Biochemist: The target is a Rieske domain-containing protein from Bacteroidota: MKWIAINKNELKDMPIQILVVEGKKICLVHYNDEYFATSAKCPHAGADISQGWCESGYLVCPFHRYKYNLETGRGVAGQGDYIEKYSVKENENQLLIGLTESWWKRILGFII

The starting nanobody, numbered sequentially along its chain, is: EVQLVESGGGLVQAGGSLRLSCVASGITLSDTTLAWYRQPPGNERDWVATIPPGEGYAADSVKGRFTVSRDNAKNTLYLQMNSLEPEDTATYYCWDNTNKIWGQGTLVTVSS

The two are predicted to dock like this:
């Protein structure tokens, strides 16, 4: 797990924003006084999920209203999908984004 | 400069109705995704409704009571609020998700 620090003073006052972390676009969500991080693309149709909203602990994609649990990344029952989720830790001044994916494991995933 | 100005807030009795307006300048609303958020006293902003170009969607907590709409000829976003409850008391904000701009807010107070 590689932790990347983001200064909180660099964050905009908005519910959902895009960050570029180590060359990856990350969707950062501020919901119920907590931060969550997901991939920037909706798994269903590739839409920009930062254009969506949050409701009842779910990140909702605007394109087909697919919902993804903010804590687990799993789609609601019946969707059969998930959105990639990144770990987030928080202290007074910083937000830490955890990048757990190794590139060789990602390559194996494409083969399989 | 893009500017959003909300109006139509005020004091209303429980069970009453209000219509909020958000007038945009510097953009053409027909091409943007717009939303309503509300901030109850002492709380964070909560999503209320979103309208992309096309059909609008509202939060489950207000579904059937609140309707989001737009009038492209007047460059205006609306929120029709019916069957108001004291829990709907909040400052209501217009949000332009495309240009990432908040309005200044309009206060709605629902008395019991």
């Amino acid at each position: 797990m590689k932790w990347i620090a983001i200064n909180k003073n660099e964050l905009k006052d908005m519910p959902i924003q895009i960050l570029v972390v180590e060359g990856k676009k990350i969707c950062l969500v501020h919901y119920n006084d907590e931060y969550f991080a997901t991939s920037a693309k909706c798994p269903h149709a590739g839409a920009d999920i930062s254009q969506g909203w949050c409701e009842s602990g779910y990140l909702v994609c605007p394109f087909h209203r697919y919902k993804y649990n903010l804590e687990t990344g799993r789609g609601v029952a019946g969707q059969g999908d998930y959105i990639e989720k990144y770990s987030v830790k928080e202290n007074e001044n910083q937000l830490l984004i955890g990048l757990t994916e190794s590139w060789w494991k990602r390559i194996l995933g494409f083969i399989i | 400069e893009v500017q959003l100005v909300e109006s139509g807030g005020g004091l209303v009795q429980a069970g009453g109705s209000l219509r909020l307006s958000c007038v945009a300048s510097g953009i053409t609303l027909s091409d943007t995704t717009l939303a309503w958020y509300r901030q109850p006293p002492g709380n964070e902003r909560d999503w209320v409704a979103t309208i992309p170009p096309g059909e609008g969607y509202a939060a489950d907590s207000v579904k059937g009571r609140f309707t989001v709409s737009r009038d492209n000829a007047k460059n205006t976003l609306y929120l029709q609020m019916n069957s108001l409850e004291p829990e709907d008391t909040a400052t209501y904000y217009c949000w332009d998700n495309t240009n990432k701009i908040w309005g200044q807010g309009t206060l709605v107070t629902v008395s019991s």

Structural biologist: Every structure and effect here is a model's prediction, untested by experiment.

Biochemist: Should I expect T33I, T50I, Y57F and N97W together to leave binding intact, or change it?

Structural biologist: Change it, much for the worse, the model says. In the starting design, our baseline, binder T33 in CDR1 grazes target Q51, and N97 in CDR3 hydrogen-bonds to that glutamine. In CDR2, T50 and Y57 rest against target W53, with Y57 also hydrogen-bonding to target R65. The greasier replacements may sacrifice those bonds, but the variant has no reliable pose to inspect.

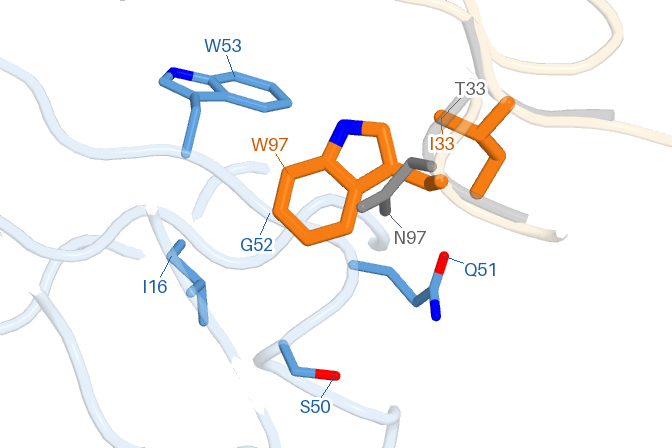
N97W and T33I, overlaid on the baseline pose near target Q51 and W53, with old side chains gray, new ones orange and target residues blue. The close-ups each come from a single predicted structure, whose polar contacts are dashed; a bond that most other predictions lack is treated as absent in the text.

Biochemist: Does the T50F, K100R variant lose affinity?

Structural biologist: Yes, predicted affinity falls sharply. Binder K100, in CDR3, normally lies against target M14. Arginine keeps its charge, whereas phenylalanine adds a large ring beside target W53. Crowding is plausible, but the placement is uncertain and either mutation could be responsible.

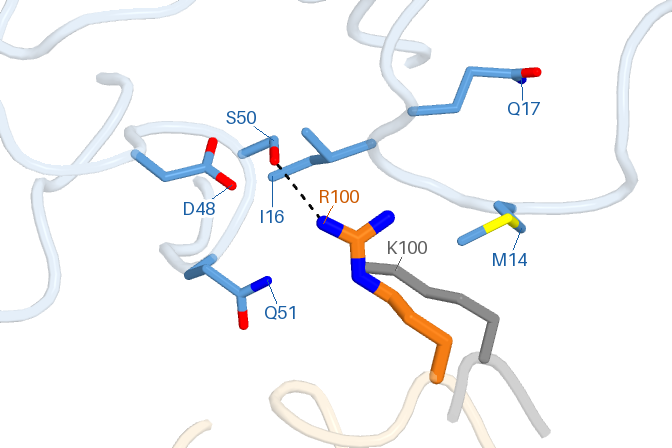
K100R near target M14, I16 and D48.

Biochemist: Suppose Y57H and K100Y were introduced. What would happen to binding?

Structural biologist: It would probably weaken. Histidine offers less reach toward target W53 and R65, and tyrosine puts a rigid ring where a flexible lysine meets target M14. The model settles on no convincing complex.

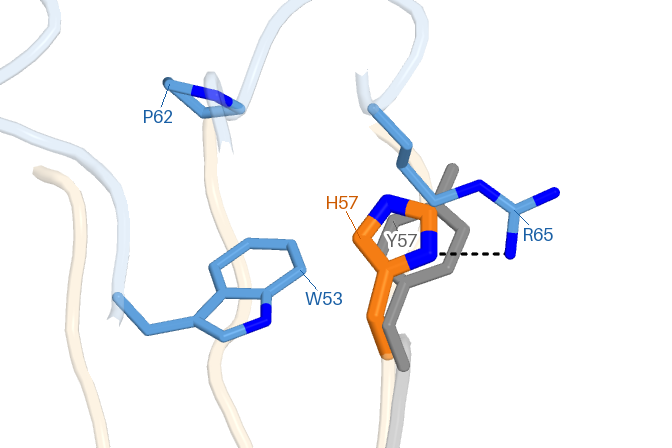
Y57H with target W53, P62 and R65.

Biochemist: Should I expect T50Y alone to change binding?

Structural biologist: Yes, predicted binding gets far worse. The threonine's contact with target W53 gives way to no dependable arrangement at all. With only this residue changed, I infer that the space beside the tryptophan suits a compact side chain better than another ring.

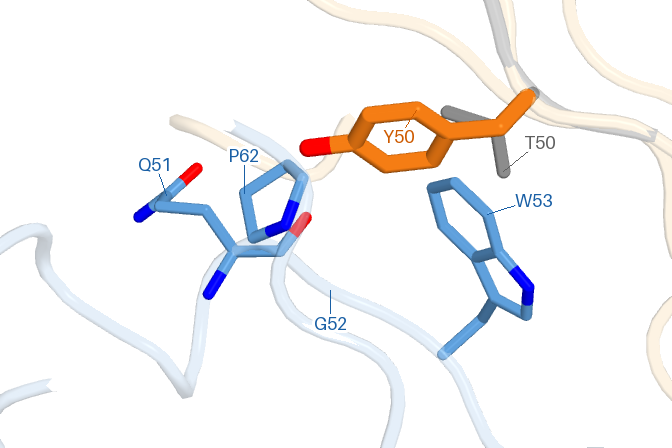
T50Y, overlaid on the baseline pose near target G52 and W53.

Biochemist: Does T50Y combined with K100W lose affinity?

Structural biologist: Yes, heavily in the prediction, and the docking is again uncertain. Tryptophan could offer target M14 more hydrophobic surface than lysine does, but it fails to rescue T50Y. That says little about K100W alone.

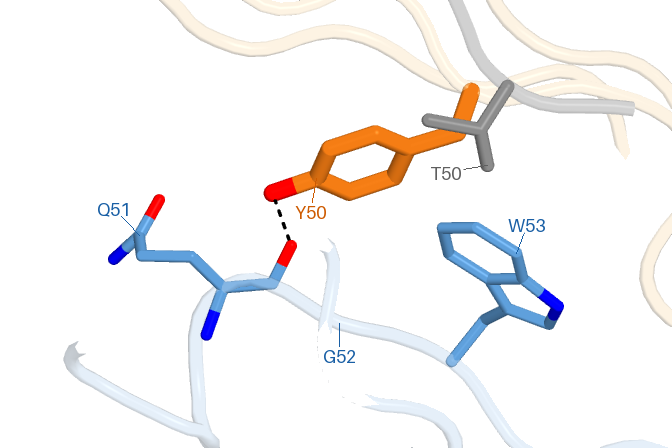
T50Y beside target Q51, G52 and W53.

Biochemist: Suppose we introduce T33S, T50I, Y57I and N97S. What happens?

Structural biologist: Probably little change at all, so the baseline stays. Binder I50, branched like threonine, still meets target W53. I57 covers target W53 and R65 without the tyrosine's hydrogen bond. S33 brushes target Q51 and P62, while S97 retains a bond to the Q51 backbone.

Elsewhere, binder T98 and the backbone of binder E55 gain bonds to target Q51 and R65, respectively, and binder W95 reaches target P15. However, binder R45 loses its salt bridge to target D13, and binder D60 its backbone bond to target E55. Gains and losses seem to cancel.

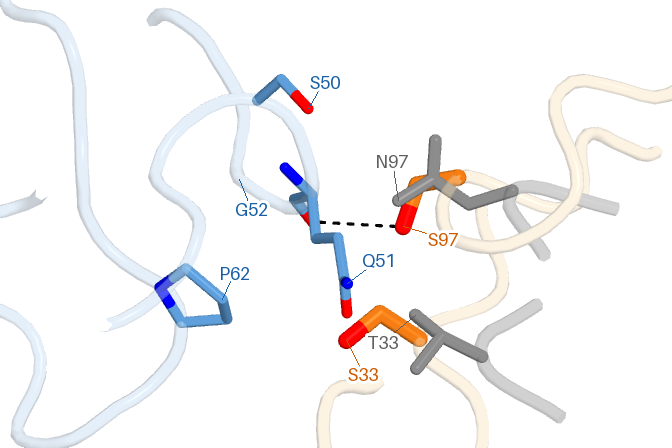
N97S and T33S near target S50, Q51 and P62.

Biochemist: Would T50M, Y57W, N97T and K100H leave binding intact?

Structural biologist: No, the model makes it much worse and cannot place the binder with confidence. Methionine and tryptophan add bulk where the baseline already touches target W53, while threonine and histidine alter the contacts with target Q51 and M14. I cannot separate their effects.

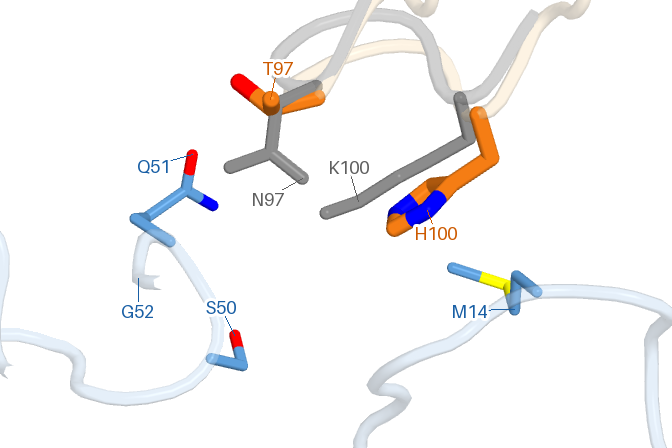
N97T and K100H, overlaid on the baseline pose near target M14 and Q51.

Biochemist: Does the T33P variant lose affinity?

Structural biologist: Yes, a large loss is predicted, with no trustworthy pose. The threonine's faint contact with target Q51 hardly explains that. Proline removes a backbone NH and restricts the chain, so it may distort the end of CDR1.

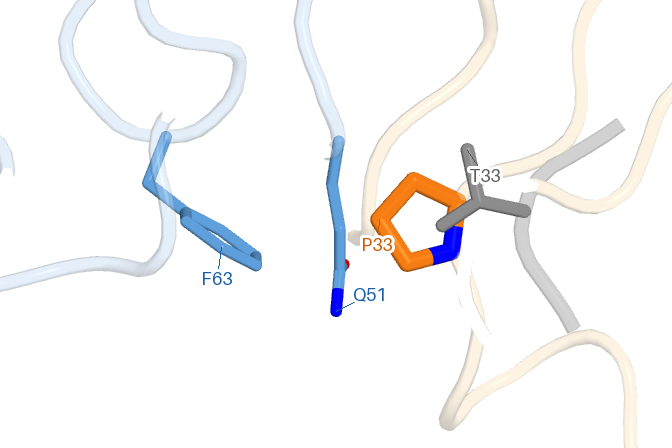
T33P near target Q51 and F63.

Biochemist: Suppose T50D and Y57T go in together. What then?

Structural biologist: Binding would probably weaken greatly. Aspartate brings a charge against target W53, and threonine is likely too short to span target W53 and R65 as tyrosine does. Both explanations are guesses, since no clear binding mode emerges.

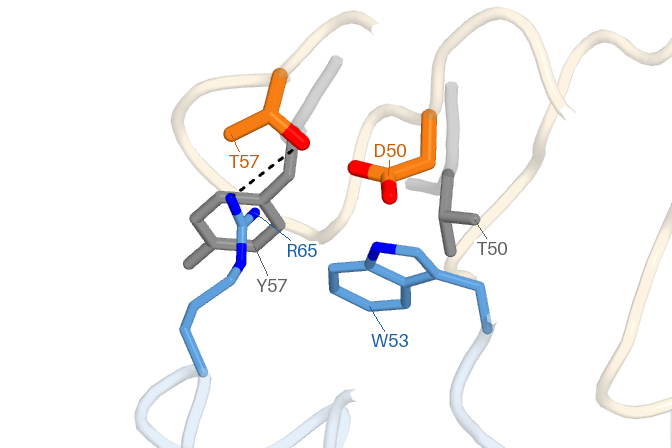
Y57T and T50D with target W53 and R65.

Biochemist: Should I expect N97D to leave binding intact, or change it?

Structural biologist: Change it, with a steep predicted decline and an unresolved pose. Asparagine hydrogen-bonds to target Q51, including its backbone. Aspartate has almost the same shape, but is charged and its side chain cannot donate a hydrogen bond, which suggests this spot needs neutral polar chemistry.

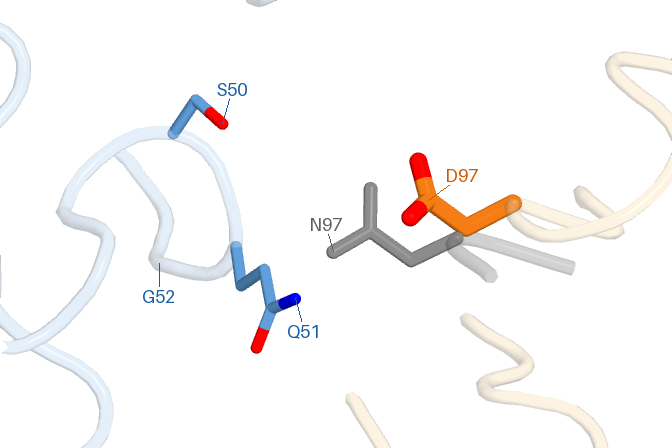
N97D beside target S50, Q51 and G52.

Biochemist: Does A59V cost affinity?

Structural biologist: Yes, a great deal by prediction. This CDR2 alanine only skims target E55, and valine leaves the docking in doubt. Its branching might disturb the neighboring binder D60, but the contacts don't establish a cause.

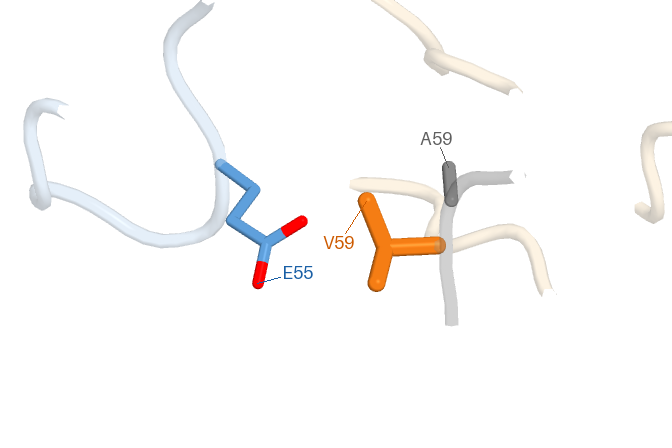
A59V next to target E55.

Biochemist: Suppose Y57N and A59R were introduced. How would binding respond?

Structural biologist: It would probably weaken. Arginine could in principle pair with target E55, which alanine merely brushes, but no credible pose supports that. Asparagine also gives up the ring lying against target W53 and R65.

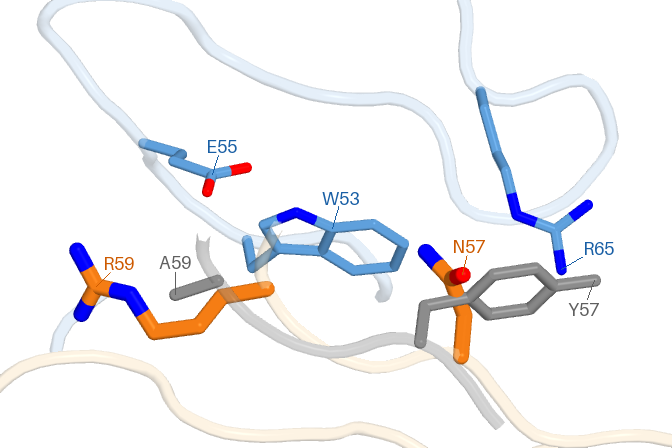
Y57N and A59R with target W53, E55 and R65.

Biochemist: Should I expect P52I to leave binding intact, or change it?

Structural biologist: Change it, for the better in the model, and this becomes the baseline. The binder's CDR2 proline has no consistent contact, whereas isoleucine just reaches target P62. A hydrophobic side chain suits that ring, although the touch is so light that freeing the loop's backbone may matter too.

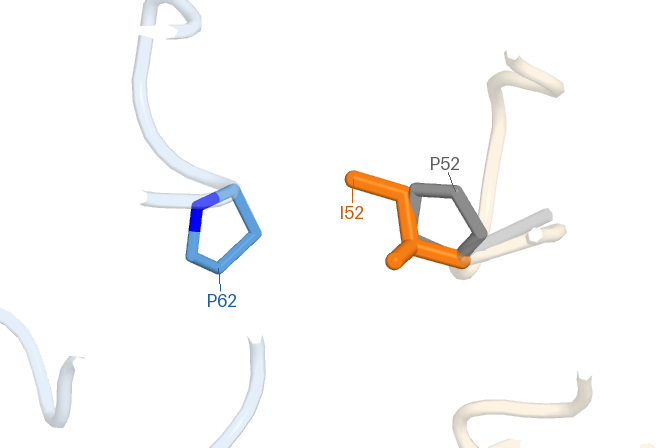
P52I beside target P62.

Biochemist: With I52 in place, does N97D lose affinity?

Structural biologist: Yes, the predicted loss is again large. Binder N97 still touches and hydrogen-bonds to target Q51 in this baseline, and aspartate leaves no well-defined complex. Seeing this in both backgrounds strengthens the case against a carboxylate here.

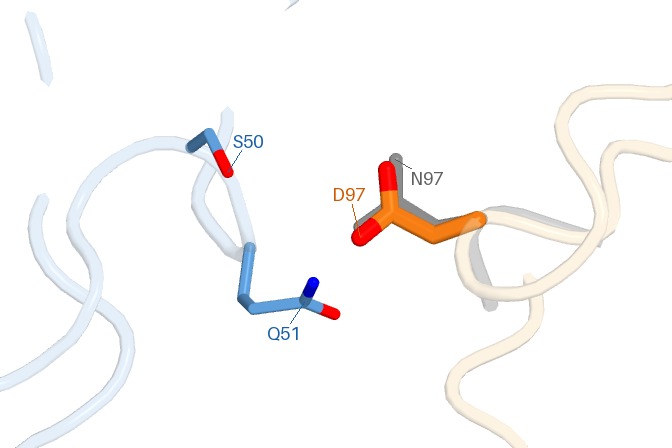
N97D, overlaid on the baseline pose near target S50 and Q51.

Biochemist: Suppose S30K and T33N are added in CDR1. What happens to binding?

Structural biologist: It would likely improve greatly, and both carry forward with I52. Where threonine only grazes target Q51, asparagine reaches far enough to hydrogen-bond to its backbone. Binder position 30 makes no lasting contact as serine or lysine. The new bond is an attractive explanation, but neither mutation appears alone.

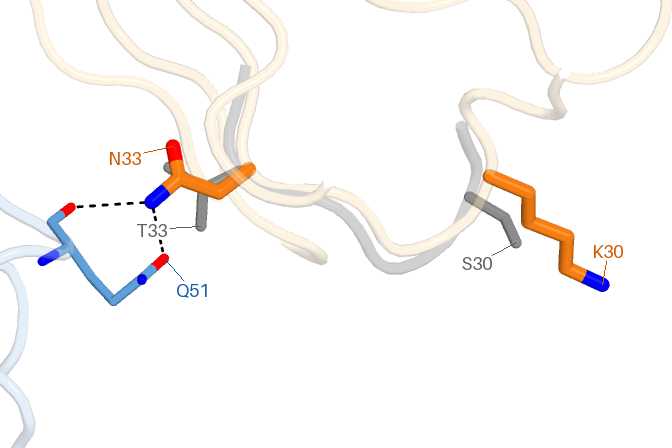
T33N and S30K, shown with target Q51.

Biochemist: Should I expect Y57H, A59L, W95T and N97Y to change binding?

Structural biologist: Yes, the prediction is far worse than the baseline. Binder H57 keeps target W53 but loses R65, and L59 no longer brushes target E55. In CDR3, W95 lies against target M14, which T95 scarcely reaches. Y97 touches target Q51 but lacks the asparagine's hydrogen bonds to it and to the target S50 backbone. The binder shifts, and its N33 loses its bond too, so the damage looks shared.

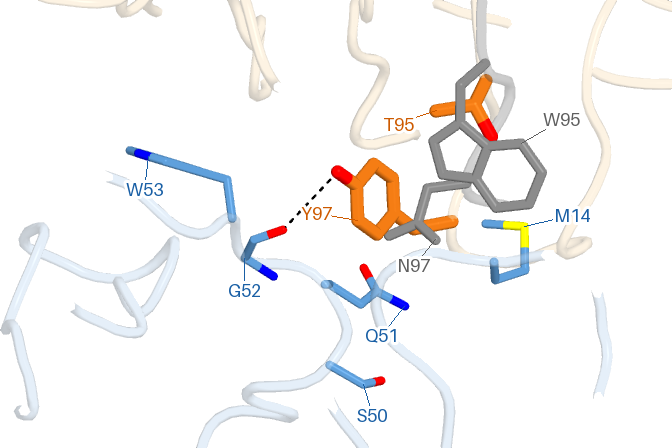
N97Y and W95T near target M14, S50 and Q51.

Biochemist: Does the T32K, P53G, E55D, W95L variant lose affinity?

Structural biologist: No, it gains predicted affinity, and all four are kept. Binder L95 preserves the contact with target M14, so a smaller hydrophobe appears sufficient. Binder positions 32 in CDR1 and 53 and 55 in CDR2 have no stable contacts before or after.

Elsewhere, binder I52 settles against target P62, while binder Y57 and E44 gain hydrogen bonds to target R65 and the D33 backbone, respectively. Binder N97 gives up its earlier bonds to target S50 and Q51. Glycine may let CDR2 relax, but no single mutation can be credited.

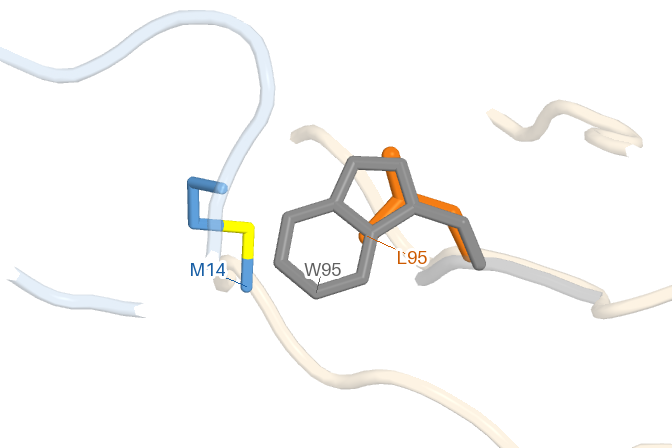
W95L against target M14.

Biochemist: Which design is best overall?

Structural biologist: That one, combining S30K, T32K, T33N, P52I, P53G, E55D and W95L. Its interface is confidently modelled, and its predicted binding is far better than the start's: EVQLVESGGGLVQAGGSLRLSCVASGITLKDKNLAWYRQPPGNERDWVATIIGGDGYAADSVKGRFTVSRDNAKNTLYLQMNSLEPEDTATYYCLDNTNKIWGQGTLVTVSS

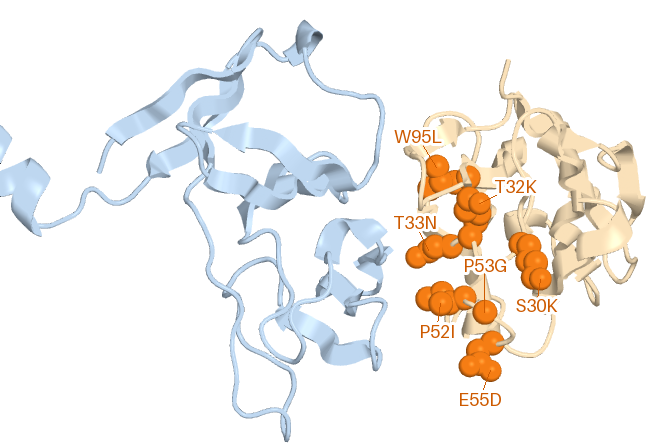
The final complex, with the target pale blue, the binder pale orange and side chains that differ from the start as orange spheres.

Biochemist: What does this target want from a binder?

Structural biologist: The predictions favor neutral hydrogen-bonding side chains around target Q51, whose backbone engages binder N33 and N97 in the final design. They favor nonpolar contact elsewhere: compact T50 and aromatic Y57 at target W53, I52 at target P62, and L95 with the stalk of K100 at target M14. Y57 also bonds to target R65, and K100 to the target S50 backbone.

The binder's framework contributes too, though it is never varied. Y37 and W102 cover target P15, W47 meets target W53 and E55, and R45 pairs with target D13. E44 and D60 form hydrogen bonds involving backbone atoms with target D33 and E55, despite the like charges.

The clearest things to avoid in the binder are tyrosine at 50, aspartate at 97, proline at 33 and valine at 59, each of which alone sharply lowers predicted binding.